# Designing a minibinder for an archaeal PadR regulator

The target is a PadR family transcriptional regulator from a Candidatus Bathyarchaeota archaeon.

Target sequence: MKPELKPTVQERSLKAFLDLAILCALTDHPMTGYEINRLFLKKHRIFIGPSTIYSKLTSMERKGWIECIRNKAGRVYGLTEKGRKIAAKMADITREIQGFIRIMLKCRD

Starting binder: MKVSEFAREVVRRVKERLGVTVELEPVEFQGEEAPAIHLMGPYYFVLAGDKVYAYNAEEDKGFEISPEEALQDIDAYLEYVELNQ

Modelled complex:
């Protein structure tokens, strides 16, 4: 049960922007780390390691972007007001990322 | 649930879904050797001190999670493996 890890550009990109992807996921409704990863699996066919998800959620909670709203059988995370404001700017954030990536990866003589 | 029950349930689910037997591997965790379930790449569930940790061996970072949460994570992993076969 140990498949080879073959990171694609899509996998690397999801990991690089994981906090933003989690923000987008949580705009629909609060989710556990499991539910977030299952969403990524269904939408992108990507599995993020559980420790990576939990590390990112911890970081985002410390930044005040998300909050834990339940801790009974697991942790359920939802957006704070600050998190919602960042998510509302996602179109602008995406444009900035695209612009920088085009410059960063431009290969010429 | 207890850590021993978690380990048995993981073995059962992996065998049922993938037809393979999970082996517990020793890993160094917090300066001590502990049994662990390897998922993929650097990712493990470490069984230490009656607790389950989601562990990344590459970063040497572990996060305590409940056995129930870990079983859900196992289910997501199994679904991923099935979709990539």
């Amino acid at each position: 049960m140990k498949p080879e890890l073959k990171p694609t550009v899509q996998e690397r990109s999801l990991k690089a922007f994981l906090d933003l992807a989690i923000l987008c996921a949580l705009t629909d409704h609060p989710m556990t780390g499991y539910e977030i990863n299952r969403l990524f699996l269904k939408k992108h066919r990507i599995f993020i390691g559980p420790s990576t998800i939990y590390s990112k959620l911890t970081s985002m909670e410390r930044k005040g972007w998300i909050e834990c709203i339940r801790n009974k059988a697991g942790r359920v995370y939802g957006l704070t007001e600050k998190g919602r404001k960042i998510a509302a700017k996602m179109a602008d954030i995406t444009r900035e990322i695209q612009g920088f990536i085009r410059i960063m990866l431009k290969c010429r003589d | 649930m207890k850590v021993s029950e978690f380990a048995r349930e993981v073995v059962r689910r992996v065998k049922e879904r993938l037809g393979v037997t999970v082996e517990l591997e020793p890993v160094e965790f917090q300066g001590e050797e502990a049994p662990a379930i390897h998922l993929m790449g650097p990712y493990y569930f470490v069984l230490a001190g009656d607790k389950v940790y989601a562990y990344n061996a590459e970063e040497d970072k572990g996060f305590e999670i409940s056995p129930e949460e870990a079983l859900q994570d196992i289910d997501a992993y199994l679904e991923y493996v099935e979709l990539n076969q």

All structures and binding outcomes here are computed predictions, not measurements.

## Round 1

Problem: Binder E69, in helix 2, touches target G74 and hydrogen-bonds to the R75 backbone. Does E69F improve binding?

Solution: No, predicted binding falls, and no reliable pose emerges. Phenylalanine cannot make that hydrogen bond, which may explain the loss.

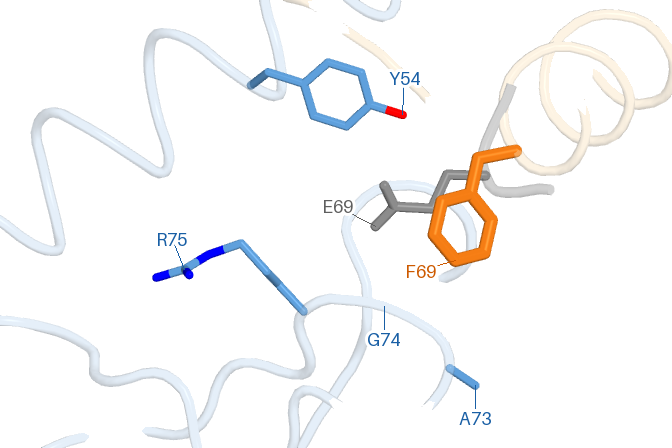
E69F near target Y54, G74 and R75, with the old side chain gray, the new orange and target residues blue. Only one of the repeated predictions is pictured each time, with dashes for its possible hydrogen bonds; some don't hold up in repeat predictions, and the text doesn't count them.

## Round 2

Problem: True or false: E69R, replacing the same glutamate beside target G74 and R75, would cost some binding.

Solution: True, the model predicts a loss and cannot place the binder confidently. A positive charge probably sits poorly beside target R75.

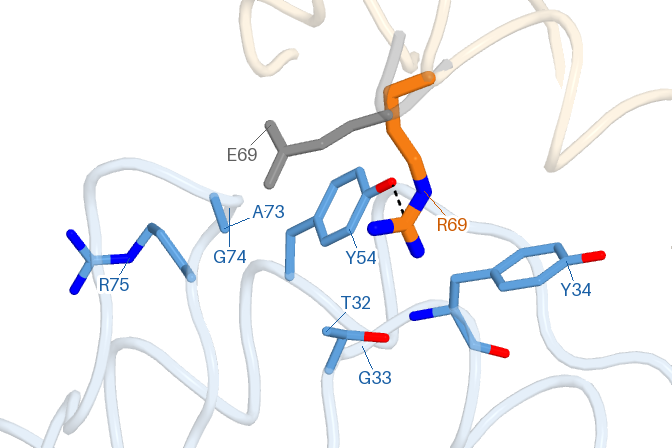
E69R with target Y34, Y54, G74 and R75.

## Round 3

Problem: In binder helix 2, A76 touches target Y34, while E79 pairs with target R38 and touches L41. Is the A76P, E79K variant a better binder than the parent, the best design so far?

Solution: No, it is predicted to be poorer, with an uncertain pose. Proline could distort the helix and lysine could repel target R38; either might be responsible.

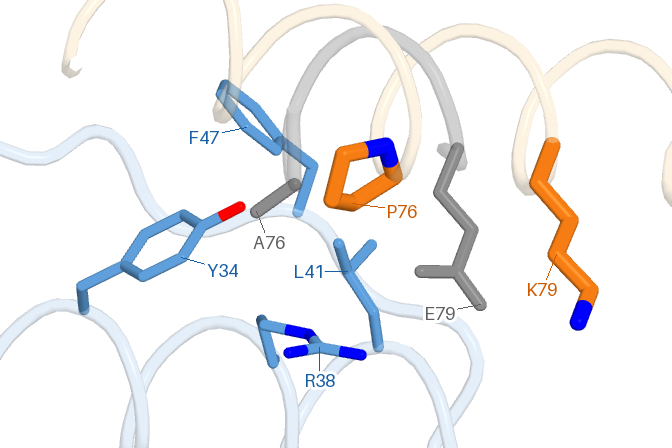
A76P and E79K with target Y34, R38 and L41.

## Round 4

Problem: Binder L18, in helix 1, has no consistent target contact. Is L18E likely to harm binding?

Solution: Yes, it is predicted to be harmful, leaving no dependable pose. Contacts do not explain this; perhaps a charge here unsettles the binder's fold.

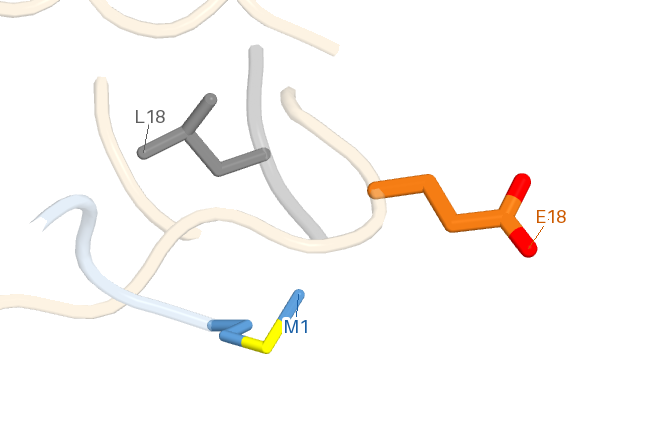
L18E with target M1.

## Round 5

Problem: Binder F63, on strand 5, lies against target S51, Y54 and S55. Would F63T outcompete the parent?

Solution: No, it is expected to lose, and its placement is uncertain. Threonine is probably too small to cover this stretch of target helix.

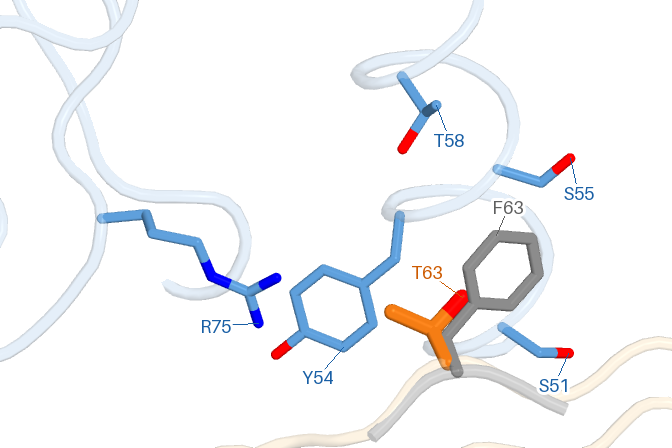
F63T with target S51, Y54 and S55.

## Round 6

Problem: Binder E69 still meets target G74 and the R75 backbone. Does E69W bind less well than the parent?

Solution: Yes, less well in the prediction, again without a trustworthy pose. Every replacement so far is bulkier and lacks the carboxylate, so size or charge may matter.

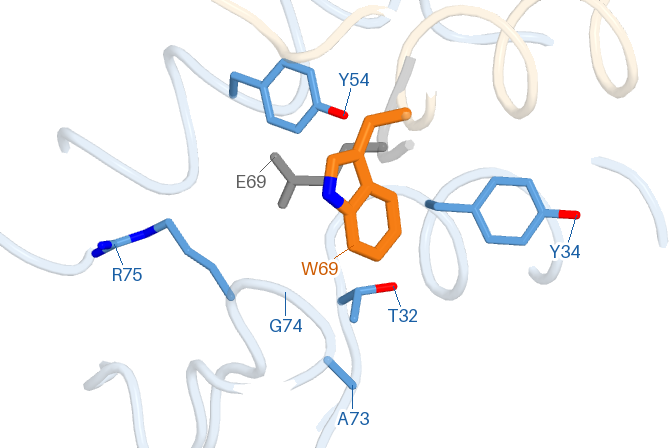
E69W with target Y34, Y54, G74 and R75.

## Round 7

Problem: Binder A76 touches only target Y34. Does A76L improve binding?

Solution: Yes, predicted binding rises greatly, and this becomes the parent. Leucine reaches target Y34, N37, R38, L41 and F47, apparently filling a largely hydrophobic hollow that alanine left open. Binder E79 also switches its salt bridge from target R38 to K42.

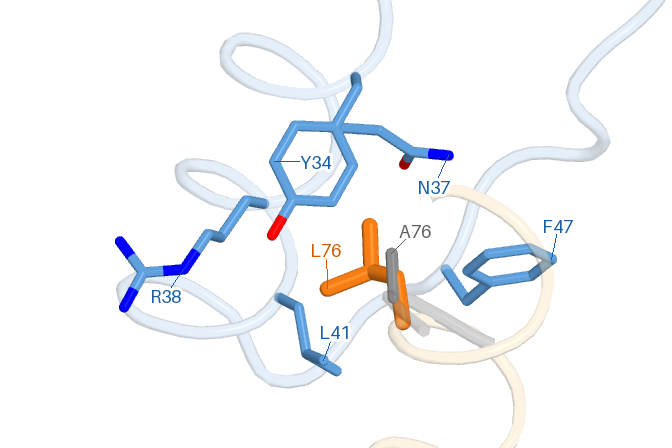
A76L with target Y34, N37, R38, L41 and F47.

## Round 8

Problem: Binder Y55, on strand 4, only grazes target S51. True or false: Y55L would cost some binding.

Solution: False, predicted binding is about unchanged, and the parent stays. Leucine also just brushes target S51, which gains a hydrogen bond involving the backbone at binder N56. The tyrosine ring seems to contribute little.

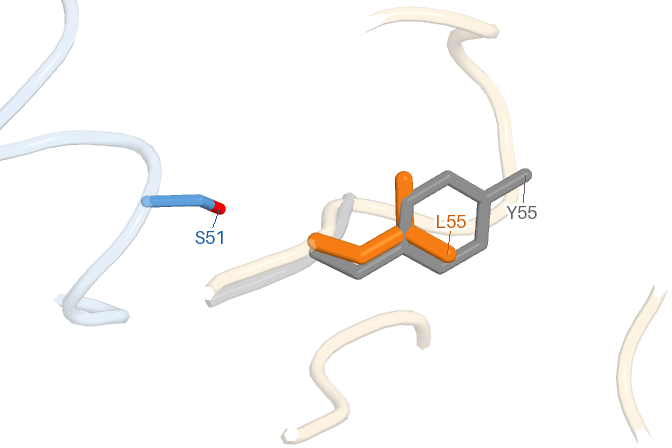
Y55L with target S51.

## Round 9

Problem: Binder I37, on strand 2, makes no lasting target contact. Is I37D a better binder than the parent?

Solution: No, it is predicted to be far poorer. Aspartate makes no steady contact either. Binder L39 and A54 lose target P50 while M40 gains it, and binder Y43 loses its hydrogen bond to target T52. Isoleucine may support the sheet that positions them.

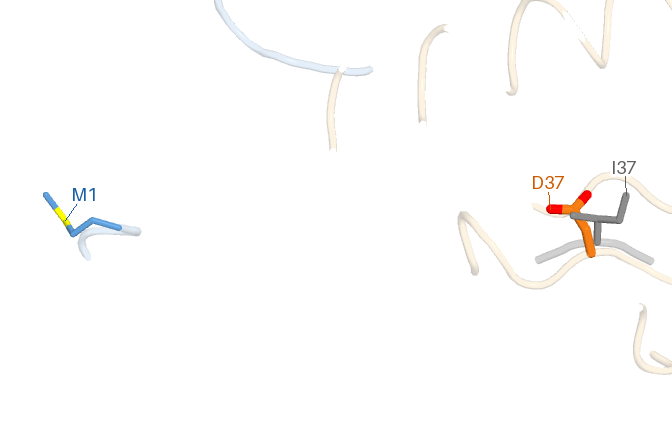
I37D with target M1.

## Round 10

Problem: Binder I65, in a loop, rests on target Y54. Is I65H likely to be harmful?

Solution: Yes, the model expects weaker binding. Histidine still touches target Y54, but that tyrosine loses its contact with binder A54 and its hydrogen bond to binder D73. The polar ring may disturb the fit around it.

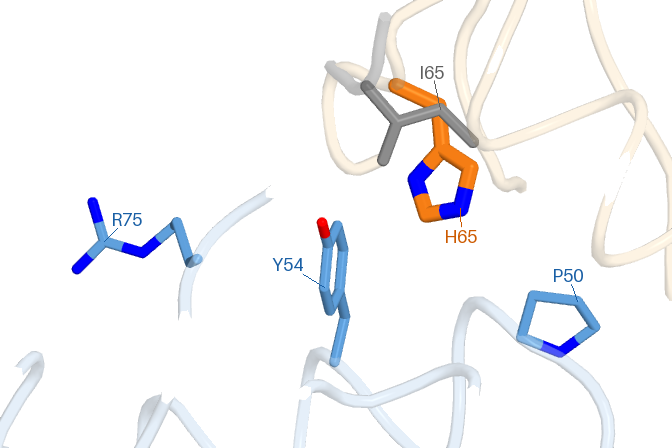
I65H with target P50, Y54 and R75.

## Round 11

Problem: Binder F63 covers target S51, Y54 and S55. Would F63K outcompete the parent?

Solution: No, it is predicted to lose. Lysine keeps target Y54 and hydrogen-bonds to T58, but gives up S51 and S55. As with threonine, the likely cost is the ring's broad nonpolar face.

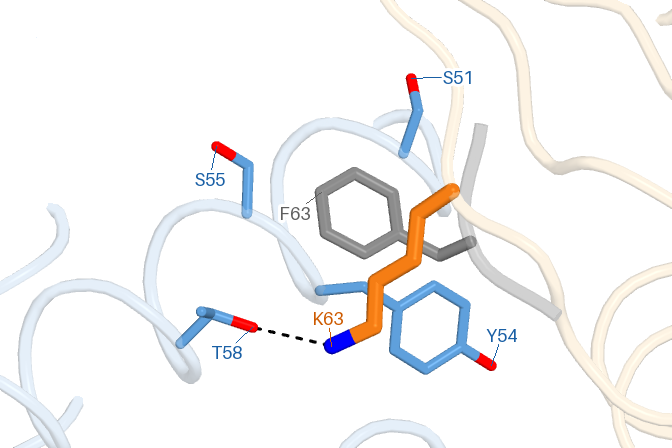
F63K with target S51, Y54, S55 and T58.

## Round 12

Problem: Binder F45, on strand 3, touches target P50, and binder L76 contacts target Y34, N37, R38, L41 and F47. Does the F45M, L76R variant bind less well than the parent?

Solution: Yes, far less well by prediction, with no reliable pose. Arginine would put positive charge in a greasy hollow beside target R38, though losing the binder's F45 ring could also contribute.

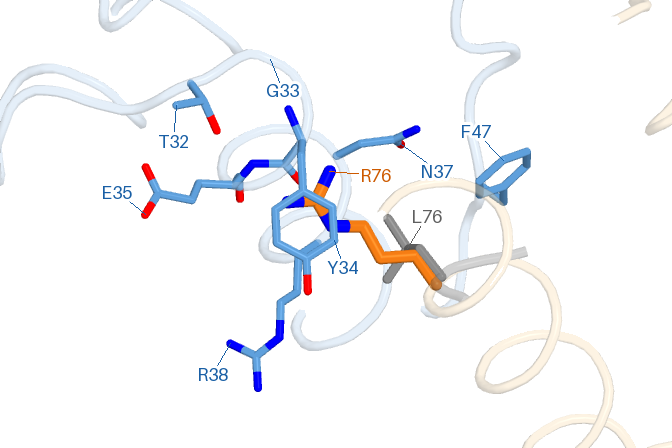
L76R, with the variant laid onto the earlier design's pose, near target Y34, N37, R38 and F47.

## Round 13

Problem: Binder I37 has no steady target contact, while Y77, in helix 2, touches target M1, P3 and F47. Does I37V with Y77E improve binding?

Solution: No, predicted binding drops sharply. Valine stays off the target, and glutamate keeps only F47. Binder L39 and A54 lose target P50, and binder Y43 its bond to target T52. These losses echo I37D and hint at position 37, but neither mutation is tested alone.

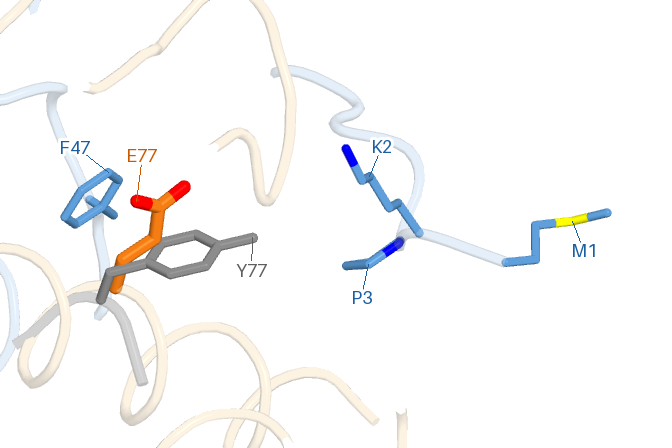
Y77E with target M1, P3 and F47.

## Round 14

Problem: Binder H38, on strand 2, leans on target K2. True or false: H38F would cost some binding.

Solution: True, the predicted loss is large. Phenylalanine has no consistent target contact, and target P50 trades binder L39 and A54 for M40 and Y43. The sheet apparently shifts against the target.

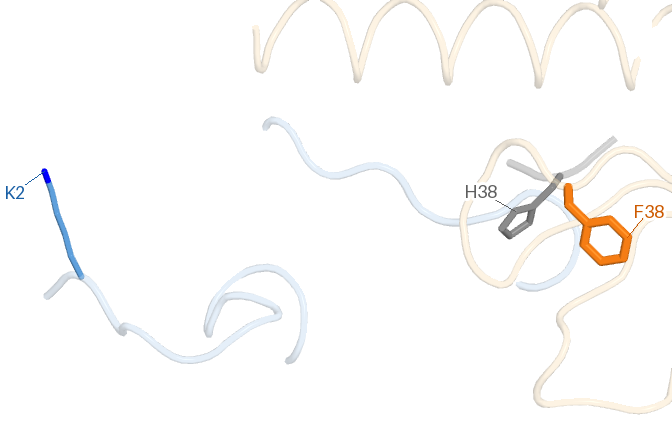
H38F with target K2.

## Round 15

Problem: In this parent, binder E69 forms a salt bridge with target R75. Binder D73, also in helix 2, touches target P50 and hydrogen-bonds to Y54. Is the E69Y, D73F variant the better binder?

Solution: No, it is predicted to be much poorer and has no convincing pose. Earlier results make the loss of binder E69 a plausible cause, though both mutations remove polar links.

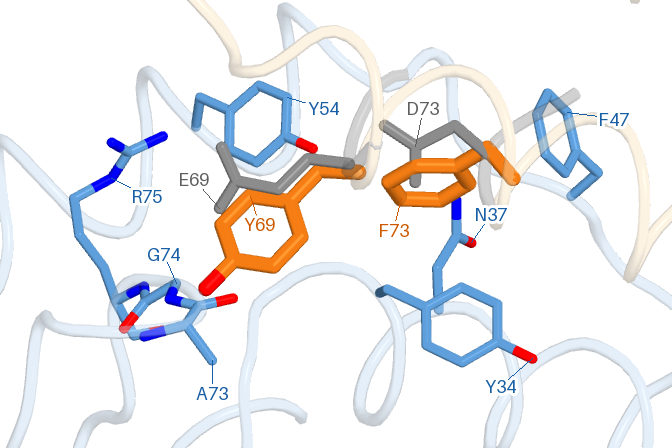
D73F and E69Y, with the variant laid onto the earlier design's pose, near target Y34, Y54 and R75.

## Round 16

Problem: Binder L18 skims target M1, and binder D73 meets target P50 and Y54. Is L18N with D73F likely to be harmful?

Solution: No, it is predicted to be neutral, so the parent stays. Asparagine makes no steady contact, while phenylalanine spreads across target G33, Y34, N37, F47, P50 and Y54. Target Y54 now hydrogen-bonds to binder E69 instead and loses binder A54. Gains and losses may cancel, but position 73 appears to have room for a ring.

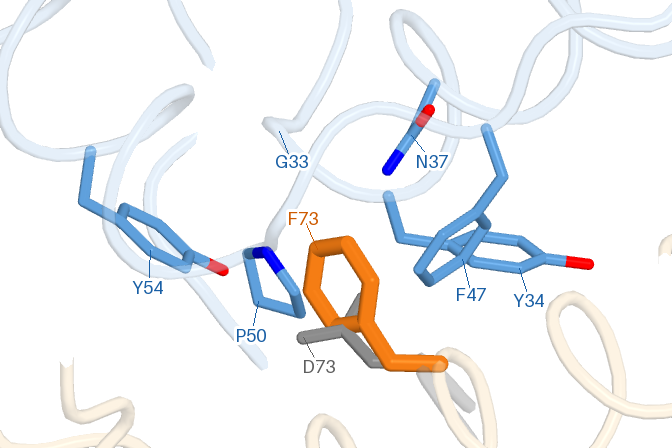
D73F with target G33, Y34, N37, F47, P50 and Y54.

## Round 17

Problem: Binder Y43, on strand 3, touches target G49 and hydrogen-bonds to T52. Binder D73 touches target P50 and hydrogen-bonds to Y54. Would Y43F with D73H outcompete the parent?

Solution: Yes, it is predicted to win and becomes the parent. Phenylalanine keeps target G49 but loses the T52 bond. Histidine nestles against target Y34, N37 and P50 and hydrogen-bonds to N37 and Y54. Binder E69 now touches target Y34 and bonds to its backbone and to Y54. A ring that also hydrogen-bonds plausibly suits this partly polar site, though neither mutation is isolated.

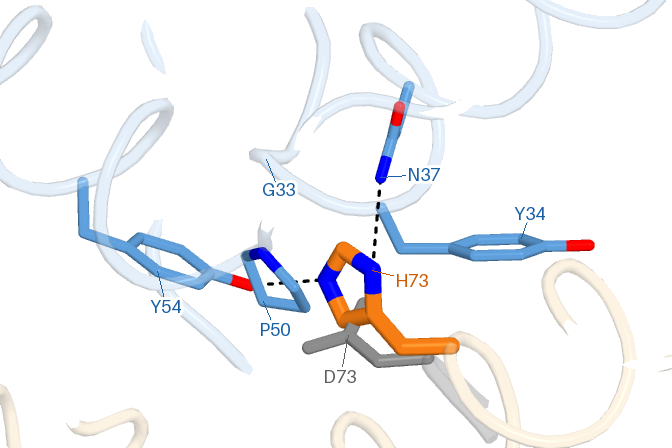
D73H with target Y34, N37, P50 and Y54.

## Round 18

Problem: Binder S66, in the loop before helix 2, has no regular target contact. Does S66P bind less well than the parent?

Solution: No, it is predicted to bind better and is kept. Proline rests on target G74 and may also stiffen the binder's loop.

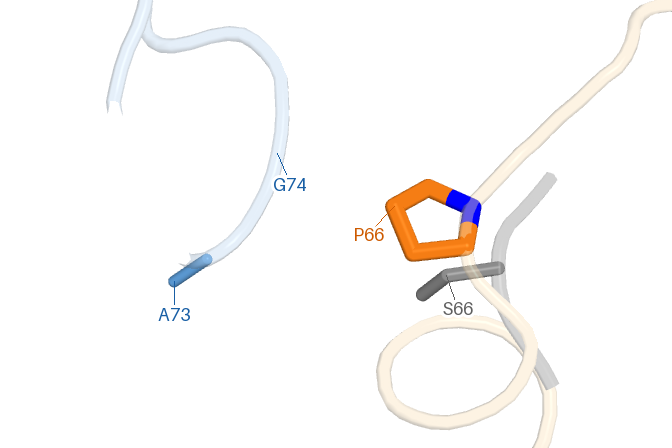
S66P with target A73 and G74.

## What this target wants from a binder

The best design carries Y43F, S66P, D73H and A76L. It has a confidently modelled interface and is predicted to bind far better than the start.

Best binder: MKVSEFAREVVRRVKERLGVTVELEPVEFQGEEAPAIHLMGPFYFVLAGDKVYAYNAEEDKGFEIPPEEALQHIDLYLEYVELNQ

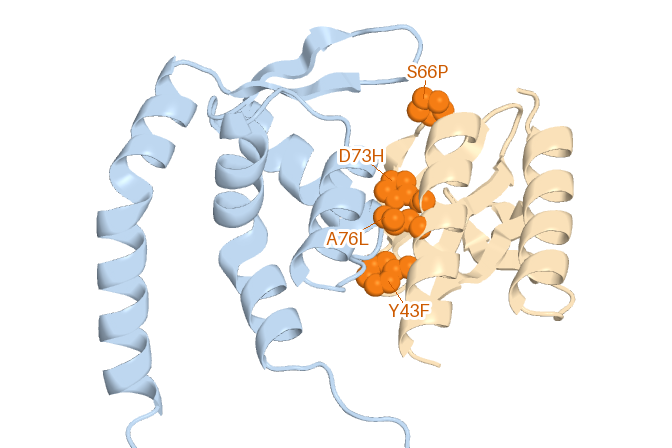
The whole final complex, with the target pale blue, the binder pale orange and side chains that differ from the start as orange spheres.

The predictions favor a binder whose helix 2 fills the surface around target Y34, N37, L41 and F47. Hydrophobic leucine at binder position 76 gives the largest gain, with binder Y77, Y80 and L83 extending the nonpolar patch. Polar links accompany it: binder H73 bonds to target N37 and Y54, binder E69 to target Y34 and Y54, and binder E79 pairs with target K42.

Along target G49 to S55, they favor nonpolar cover from binder L39, F43, F45, A54, I65 and an aromatic F63. Proline at binder position 66 adds contact with target G74.

In the binder, they argue against aromatic or positive residues at 69, threonine or lysine at 63, histidine at 65 and phenylalanine at 38. Proline or arginine at 76 is suspect, though each is tested only alongside another mutation. Acidic residues at 18 or 37 are also disfavored, even though those positions have little or no contact with the target.